# Side-chain replacements in a minibinder for the SUKH-4 immunity protein

Our target was the SUKH-4 immunity protein from Actinocatenispora thailandica.

Target sequence: MFLANEGLPEQDLLVEYCDWQNVSSIDIGSNSFLSIGNAGDEILGIDTTTARVVAISRIDADIAYIASSVITFAALLEAFTRRYPFLPDKSGPDGFVHAADEFKSELQRIDASALSEDPGFWNDLLMDISIGDYCE

Starting minibinder: SKEERVFEAMEELIRRVIEDEIDFDEAIEELLDYIIELYPDDFQNPSARKNLAHILPYVLRFFLKLELSQ

Here is the predicted structure of the unmutated complex.
């Protein structure tokens, strides 16, 4: 049983990687994706044609954009991890909104297309941050 | 573009692995170092480098398998 104040486990707040030696592909329509792990309840994938990082729904195979490449994805993950926990800098509900807005600006600097989908991976995360779901 | 340069570097590293000039782990490290040099603003913090190091083996292994299947 973990104590609440122990160090975080290995980087599984947003993503969990599978064993890299057992990498597999998933065909959806005419597109092929490299399955490398999980993003929440969805499959974390890499589009083998475009090199984009995506989340693939296990329910309907819908594809959500995450990053333009694994390079930008690595930087986006670091930006999240560095800012977590997202604490308000002022009292009241606007404090979490401000924290989300600062993260939003950094996401767009790293990957101009990160917020191209709404609903989408980062836009949904930003909503959750803005209501205080990532303050712990 | 930087993305094209990374892809070309990856292809060359895969060729070197196939020809036994370097091993797979060496190829990962060389590609990681090359990417960090190309994207210095994105990889100032060691944790971004660690994230990329976790991902690159999946990418390289896939393309290595693809090349060997020809």

The structures and binding effects that follow were all computed, so take them as plausible estimates that no measurement has checked.

## F24I/I35P/R61I

We began with F24I/I35P/R61I, which was predicted to bind far more weakly than the starting design. The binder's Phe24 and Arg61 had touched target Trp20, Arg61 also reaching Gln21, while its Ile35 lay against target Ile71. The candidate could not be placed reliably. Proline may have disrupted helix 2, but we cannot apportion blame among three replacements. The start remained the working design.

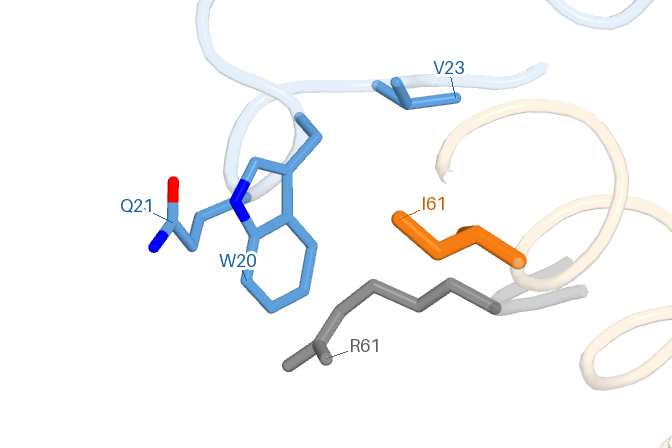
R61I beside target Trp20, Gln21 and Val23, with the old side chain gray, the new one orange and target residues blue. The close-ups each come from a single predicted structure, whose polar contacts are dashed; the description keeps to bonds found in a majority of the models.

## N51W

With N51W, computed binding went down. Asn51, in the binder's helix 4, had touched target Ala74 and Leu77 and formed a hydrogen bond to the backbone of Ala74. Tryptophan left the binding arrangement uncertain, perhaps because its bulky ring could not reproduce that short polar link. We kept asparagine.

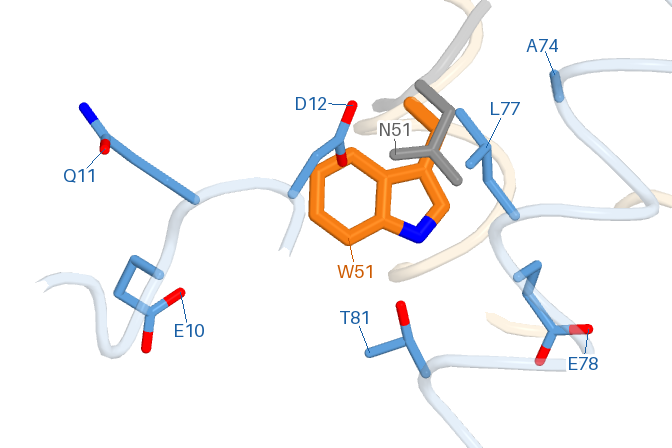
N51W near target Ala74, Leu77 and Glu78.

## Y58D

Y58D was expected to reduce affinity greatly. Look at what the binder's Tyr58 had been doing: from helix 4 it contacted target Tyr17, Cys18, Trp20, Val23 and Ile36, and hydrogen-bonded to the Cys18 backbone. Aspartate yielded no trustworthy complex and was dropped. A small, charged group was probably a poor substitute for a ring in such hydrophobic surroundings.

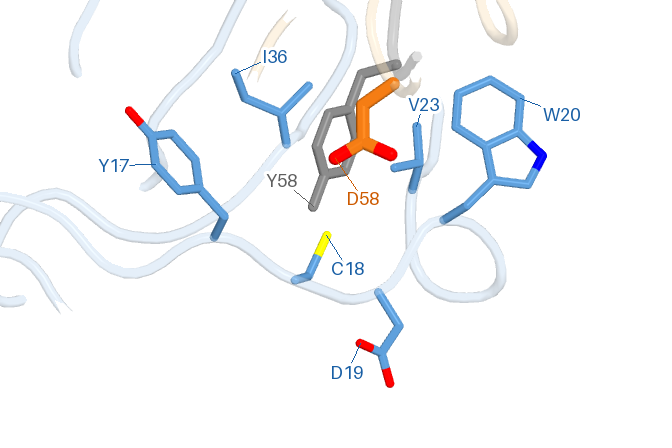
Y58D among target Tyr17, Cys18, Trp20, Val23 and Ile36.

## V59A

The next candidate, V59A, was inferior by the score. The binder's Val59 had only grazed target Leu34, Ile46 and Val70, yet with alanine the docking became doubtful. Such faint contacts hardly explain the loss, though valine may have helped support helix 4. It stayed.

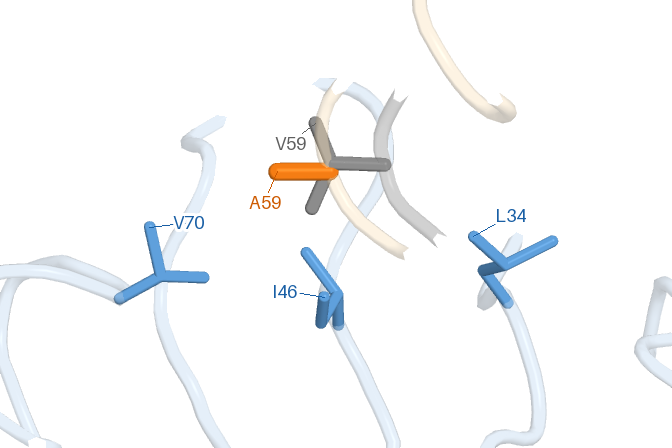
V59A facing target Leu34, Ile46 and Val70.

## Y58F

Y58F was predicted to bind more tightly. Removing the hydroxyl cost the binder its hydrogen bond to target Cys18, but the ring kept all its neighbors and also reached target Asp19. I would infer that the ring was what mattered here, and that the hydrogen bond did not repay the cost of taking a hydroxyl out of water. This became the working design.

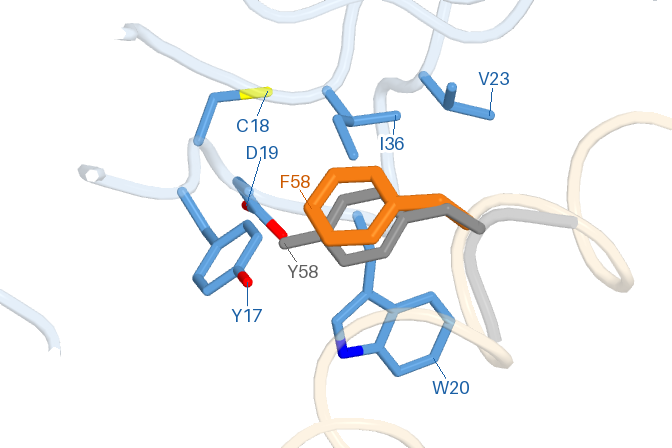
Y58F with target Tyr17, Cys18, Asp19, Trp20, Val23 and Ile36.

## I55V/F58M/F62N

Computed binding fell sharply with I55V/F58M/F62N. All three positions lie along the binder's helix 4. Ile55 had met target Tyr17, Val70 and Phe73, Phe58 had occupied the site beside target Trp20, and Phe62 had covered target Leu34 and Thr48. No credible complex emerged. Shortening one side chain and removing two rings presumably gave up too much hydrophobic surface, and we carried none of it forward.

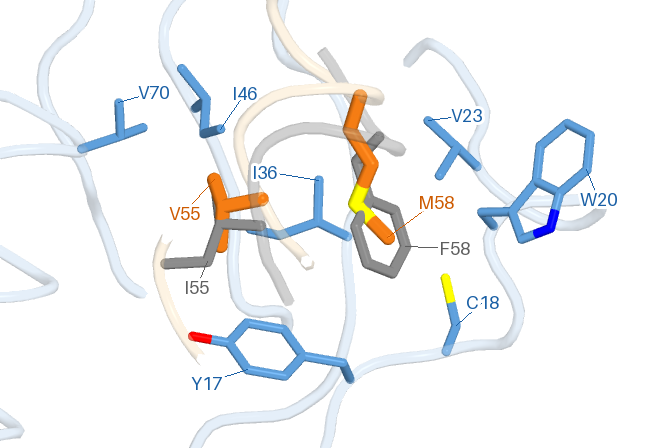
F58M and I55V near target Tyr17, Trp20, Ile36 and Val70.

## F62L

On its own, F62L was far inferior by the score. The binder's Phe62 had rested against target Leu34, on a strand, and Thr48, in a loop. With leucine, the binder's position could no longer be trusted. Notice that leucine is hydrophobic too, so this spot seemed to need the reach or flat face of the ring. Phenylalanine remained.

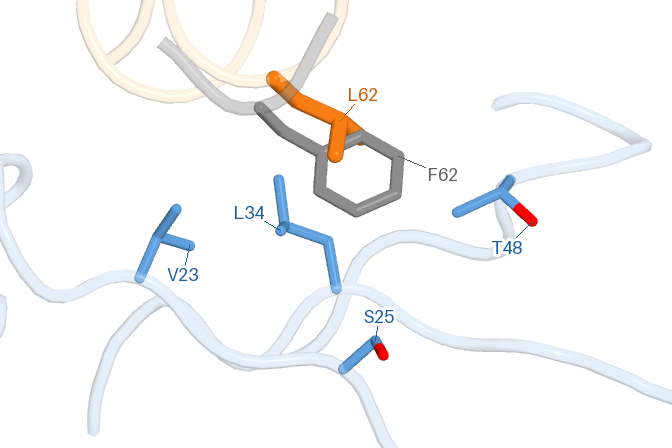
F62L beside target Leu34 and Thr48.

## N45T/L52Y/F58L

N45T/L52Y/F58L was predicted to bind much more weakly. The binder's loop residue Asn45 had hydrogen-bonded to target Glu78, its Leu52 had sat against target Val70 and Ala74, and its Phe58 had lain between target Tyr17 and Trp20. The candidate's placement was unreliable, and we set it aside. A lost hydrogen bond, crowding by tyrosine or the missing ring could each have contributed.

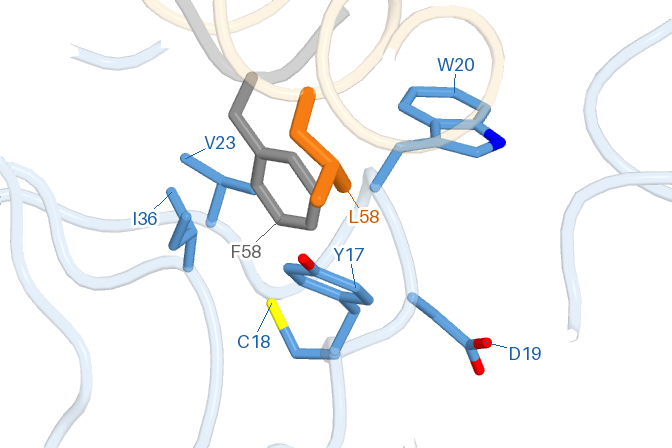
F58L among target Tyr17, Trp20, Val23 and Ile36.

## I35D/I55V/F58W

A large drop in affinity was expected for I35D/I55V/F58W. It put a charge where the binder's Ile35 had touched target Ile71, trimmed the side chain facing target Val70 and Phe73, and enlarged the ring beside target Trp20. No dependable structure of the complex resulted, so the working design stood. Given the accompanying replacements, we cannot say whether tryptophan alone would fit.

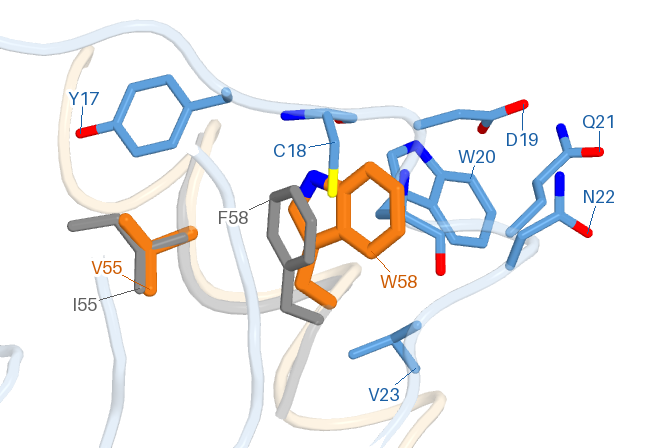
F58W and I55V laid onto the earlier design's pose, near target Tyr17, Trp20 and Val23.

## F43P

F43P sent computed binding steeply down. Phe43, in the binder's helix 3, had leaned on Ile71 and Ala74 of a target helix. Proline left the mode of binding unresolved. It removed the ring and a backbone hydrogen-bond donor, so both the contact and the local fold may have suffered. We kept Phe43.

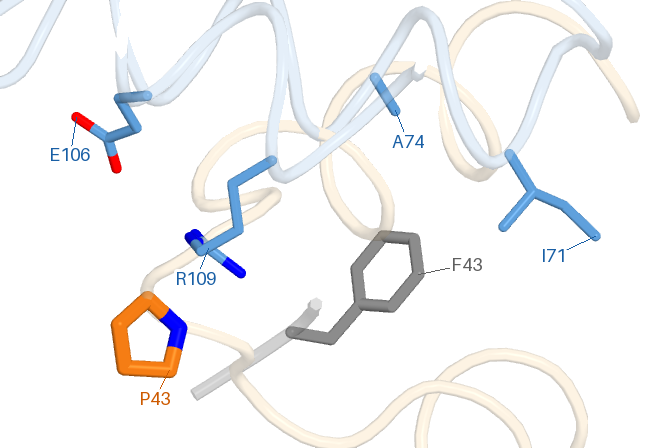
F43P laid onto the earlier design's pose, beside target Ile71 and Ala74.

## P57G

The P57G candidate was predicted to bind far less tightly. The binder's Pro57 had touched target Trp20, whereas glycine made no lasting contact and the binder shifted. Its Lys50, Ile55 and Val59 picked up target Leu8, Ala74 and Val70, respectively, but its Asn51 lost packing with target Ala74 and Leu77, and its Leu52 left Val70. Proline probably supplied both a surface for the tryptophan and a constraint on helix 4, and it was retained.

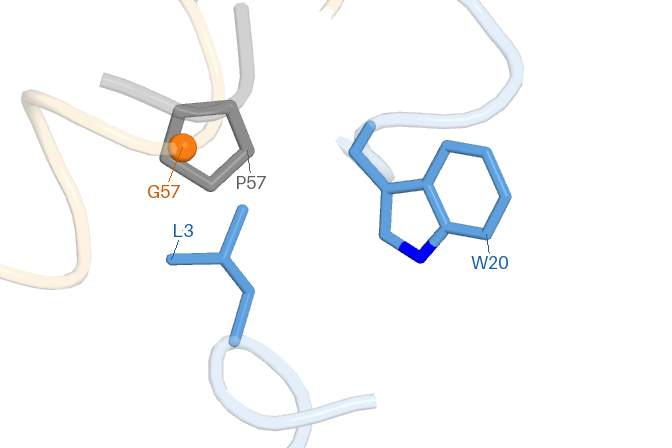
P57G near target Leu3 and Trp20.

## Y39R

By the score, Y39R was markedly inferior. Like the tyrosine before it, arginine in this binder loop touched target Ile71, and it added a hydrogen bond to Thr72. The binder's Glu3 also gained hydrogen bonds to target Ser69 and Thr72. However, binder Asn45, Leu52 and Arg61 lost packing with target Glu78, Val70 and Val23, respectively. Extra hydrogen bonds apparently could not make up for poorer packing, so tyrosine stayed.

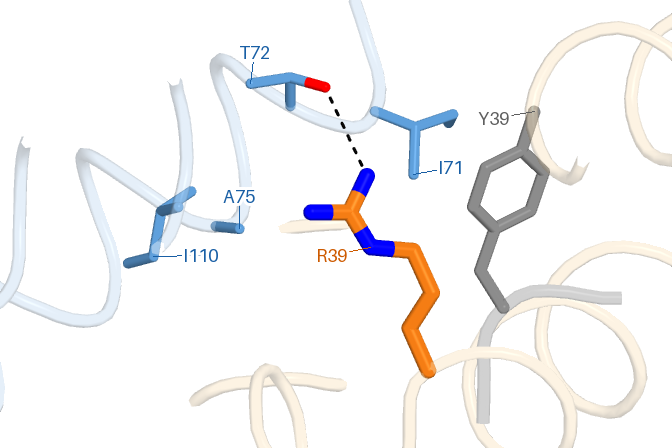
Y39R beside target Ile71 and Thr72.

## I35R

I35R was expected to reduce affinity substantially. Ile35, in the binder's helix 2, had made a nonpolar contact with target Ile71, and arginine gave no convincing bound structure. Together with the earlier proline and aspartate candidates, this suggested a need for a hydrophobic side chain that suits a helix, although only arginine was tried alone. We kept isoleucine.

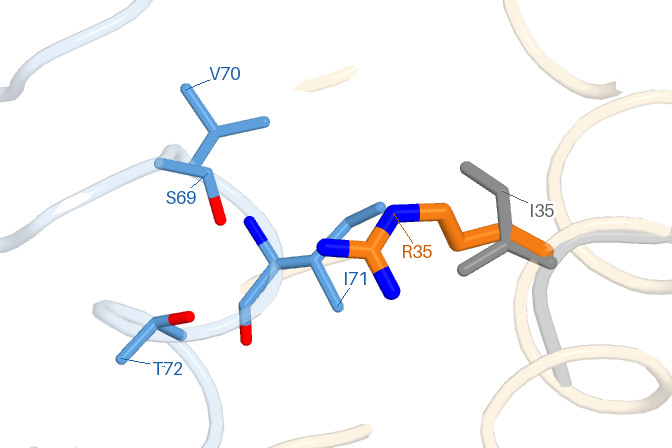
I35R laid onto the earlier design's pose, near target Val70, Ile71 and Thr72.

## V6S/F24L/F43V

For V6S/F24L/F43V, computed binding went down a long way. The binder's Leu24 still met target Trp20, but its Ser6 lost valine's faint contact with target Ile71. Its Val43 only brushed Ile71 and no longer reached Ala74, and its Asp42 came away from target Ala75. Thinner coverage of the target helix was a plausible cause, though no single replacement was isolated. The candidate was discarded.

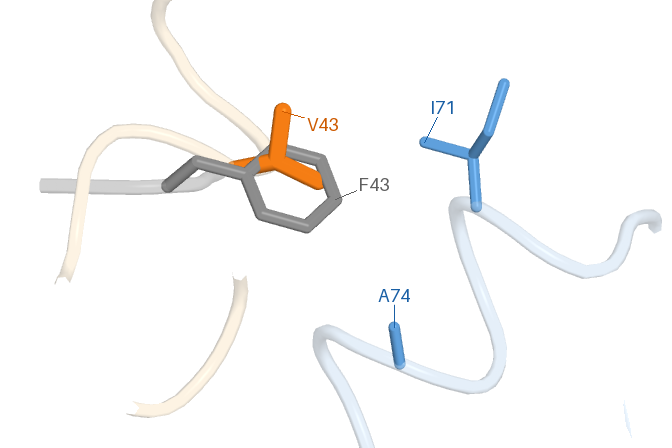
F43V facing target Ile71 and Ala74.

## D42F

D42F was predicted to bind far more tightly. Asp42, in the binder's helix 3, had touched only target Ala75. Phenylalanine spread across target Ile71, Thr72, Ala75 and Ile110, although binder Leu52 lost contact with target Val70. The likely explanation is that a ring now covered a largely nonpolar patch that a short, charged side chain had left open. This became the working design.

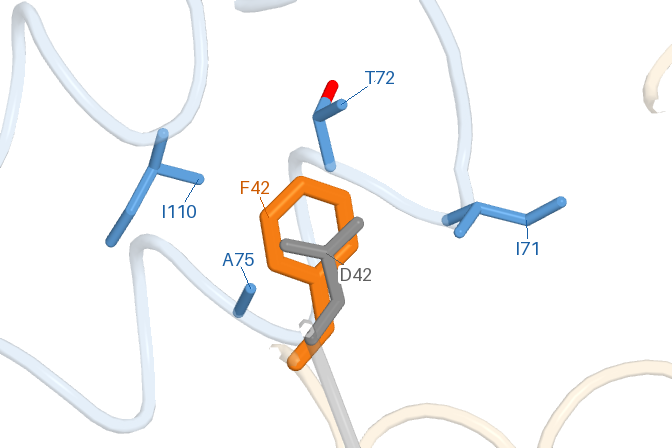
D42F with target Ile71, Thr72, Ala75 and Ile110.

## A48R

A48R lowered computed binding. Ala48, in the binder's helix 4, had touched target Glu78, so you might imagine arginine forming a salt bridge. It contacted Glu78 and Ala75, but no such bridge appeared. Meanwhile, binder Phe42 lost target Thr72 and Ile110, and binder Phe43 lost target Ala74. The long side chain may have nudged those rings out of place. Alanine was kept.

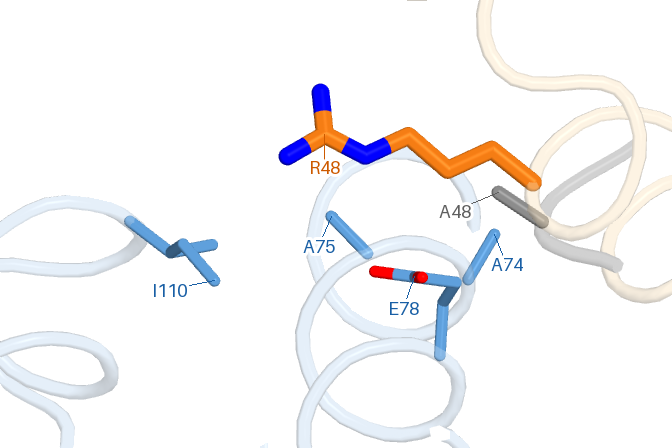
A48R near target Ala75, Glu78 and Ile110.

## K50R/I55L/R61M

K50R/I55L/R61M was expected to enhance affinity. In the binder's helix 4, Lys50 had skimmed target Gln11, and arginine found no stable partner. Leu55 kept isoleucine's contacts with target Tyr17, Val70 and Phe73 and added Ala74. Met61 stayed against target Trp20 and Val23, giving up arginine's hydrogen bond to the Gln21 backbone.

Elsewhere, binder Leu52 gained target Val70 and Ile71, and binder Val59 gained Val70, while binder Lys65 lost a hydrogen bond to the target's Val23 backbone. Closer hydrophobic packing may explain the improvement, but the credit belongs to the set. We carried all three forward.

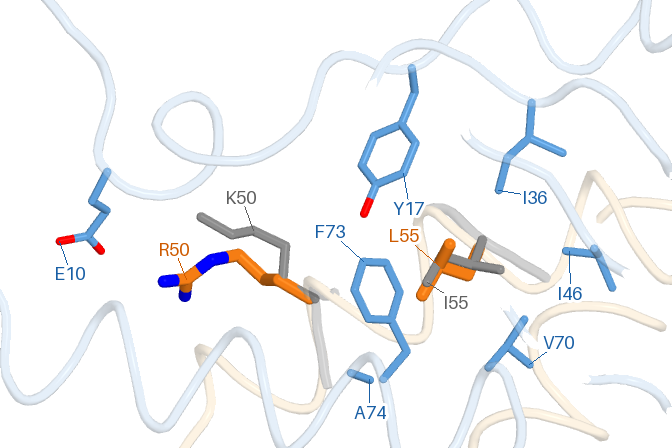
I55L and K50R near target Tyr17, Val70, Phe73 and Ala74.

## The final design

The best design combined D42F/K50R/I55L/Y58F/R61M. It was predicted to bind far more tightly than the start, with a confidently modelled interface.

Final sequence: SKEERVFEAMEELIRRVIEDEIDFDEAIEELLDYIIELYPDFFQNPSARRNLAHLLPFVLMFFLKLELSQ

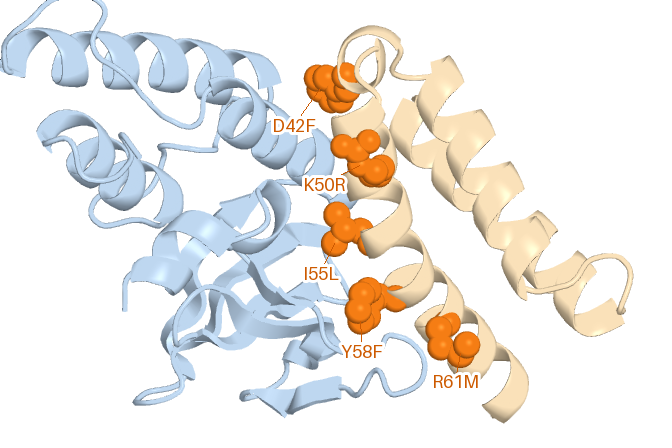
The whole final complex, with the target pale blue, the binder pale orange and side chains that differ from the start as orange spheres.

## What this target wants

The predictions favor hydrophobic coverage of two neighboring surfaces. Around target Tyr17, Trp20, Val23 and Leu34, they favor phenylalanine at binder positions 58 and 62 and proline at 57, with Phe24 and Met61 also lying against the tryptophan. Around the target helix bearing Val70 through Ala75, they favor phenylalanine at binder positions 42 and 43, alongside Ile35, Tyr39, Leu52 and Val59. The binder's Leu55 spans both surfaces, though it and Met61 were tried only as part of a set.

At the edge, the predictions favor modest side chains: binder Asn51 hydrogen-bonding to the target's Ala74 backbone, and binder Asn45 and Ala48 beside target Glu78. They argue against charge at binder positions 35, 39, 42 and 58, bulk at 48 and 51, smaller side chains at 57, 59 and 62, and new prolines in the helices. Above all, they favor keeping nonpolar surfaces well fitted, even at the price of a hydrogen bond.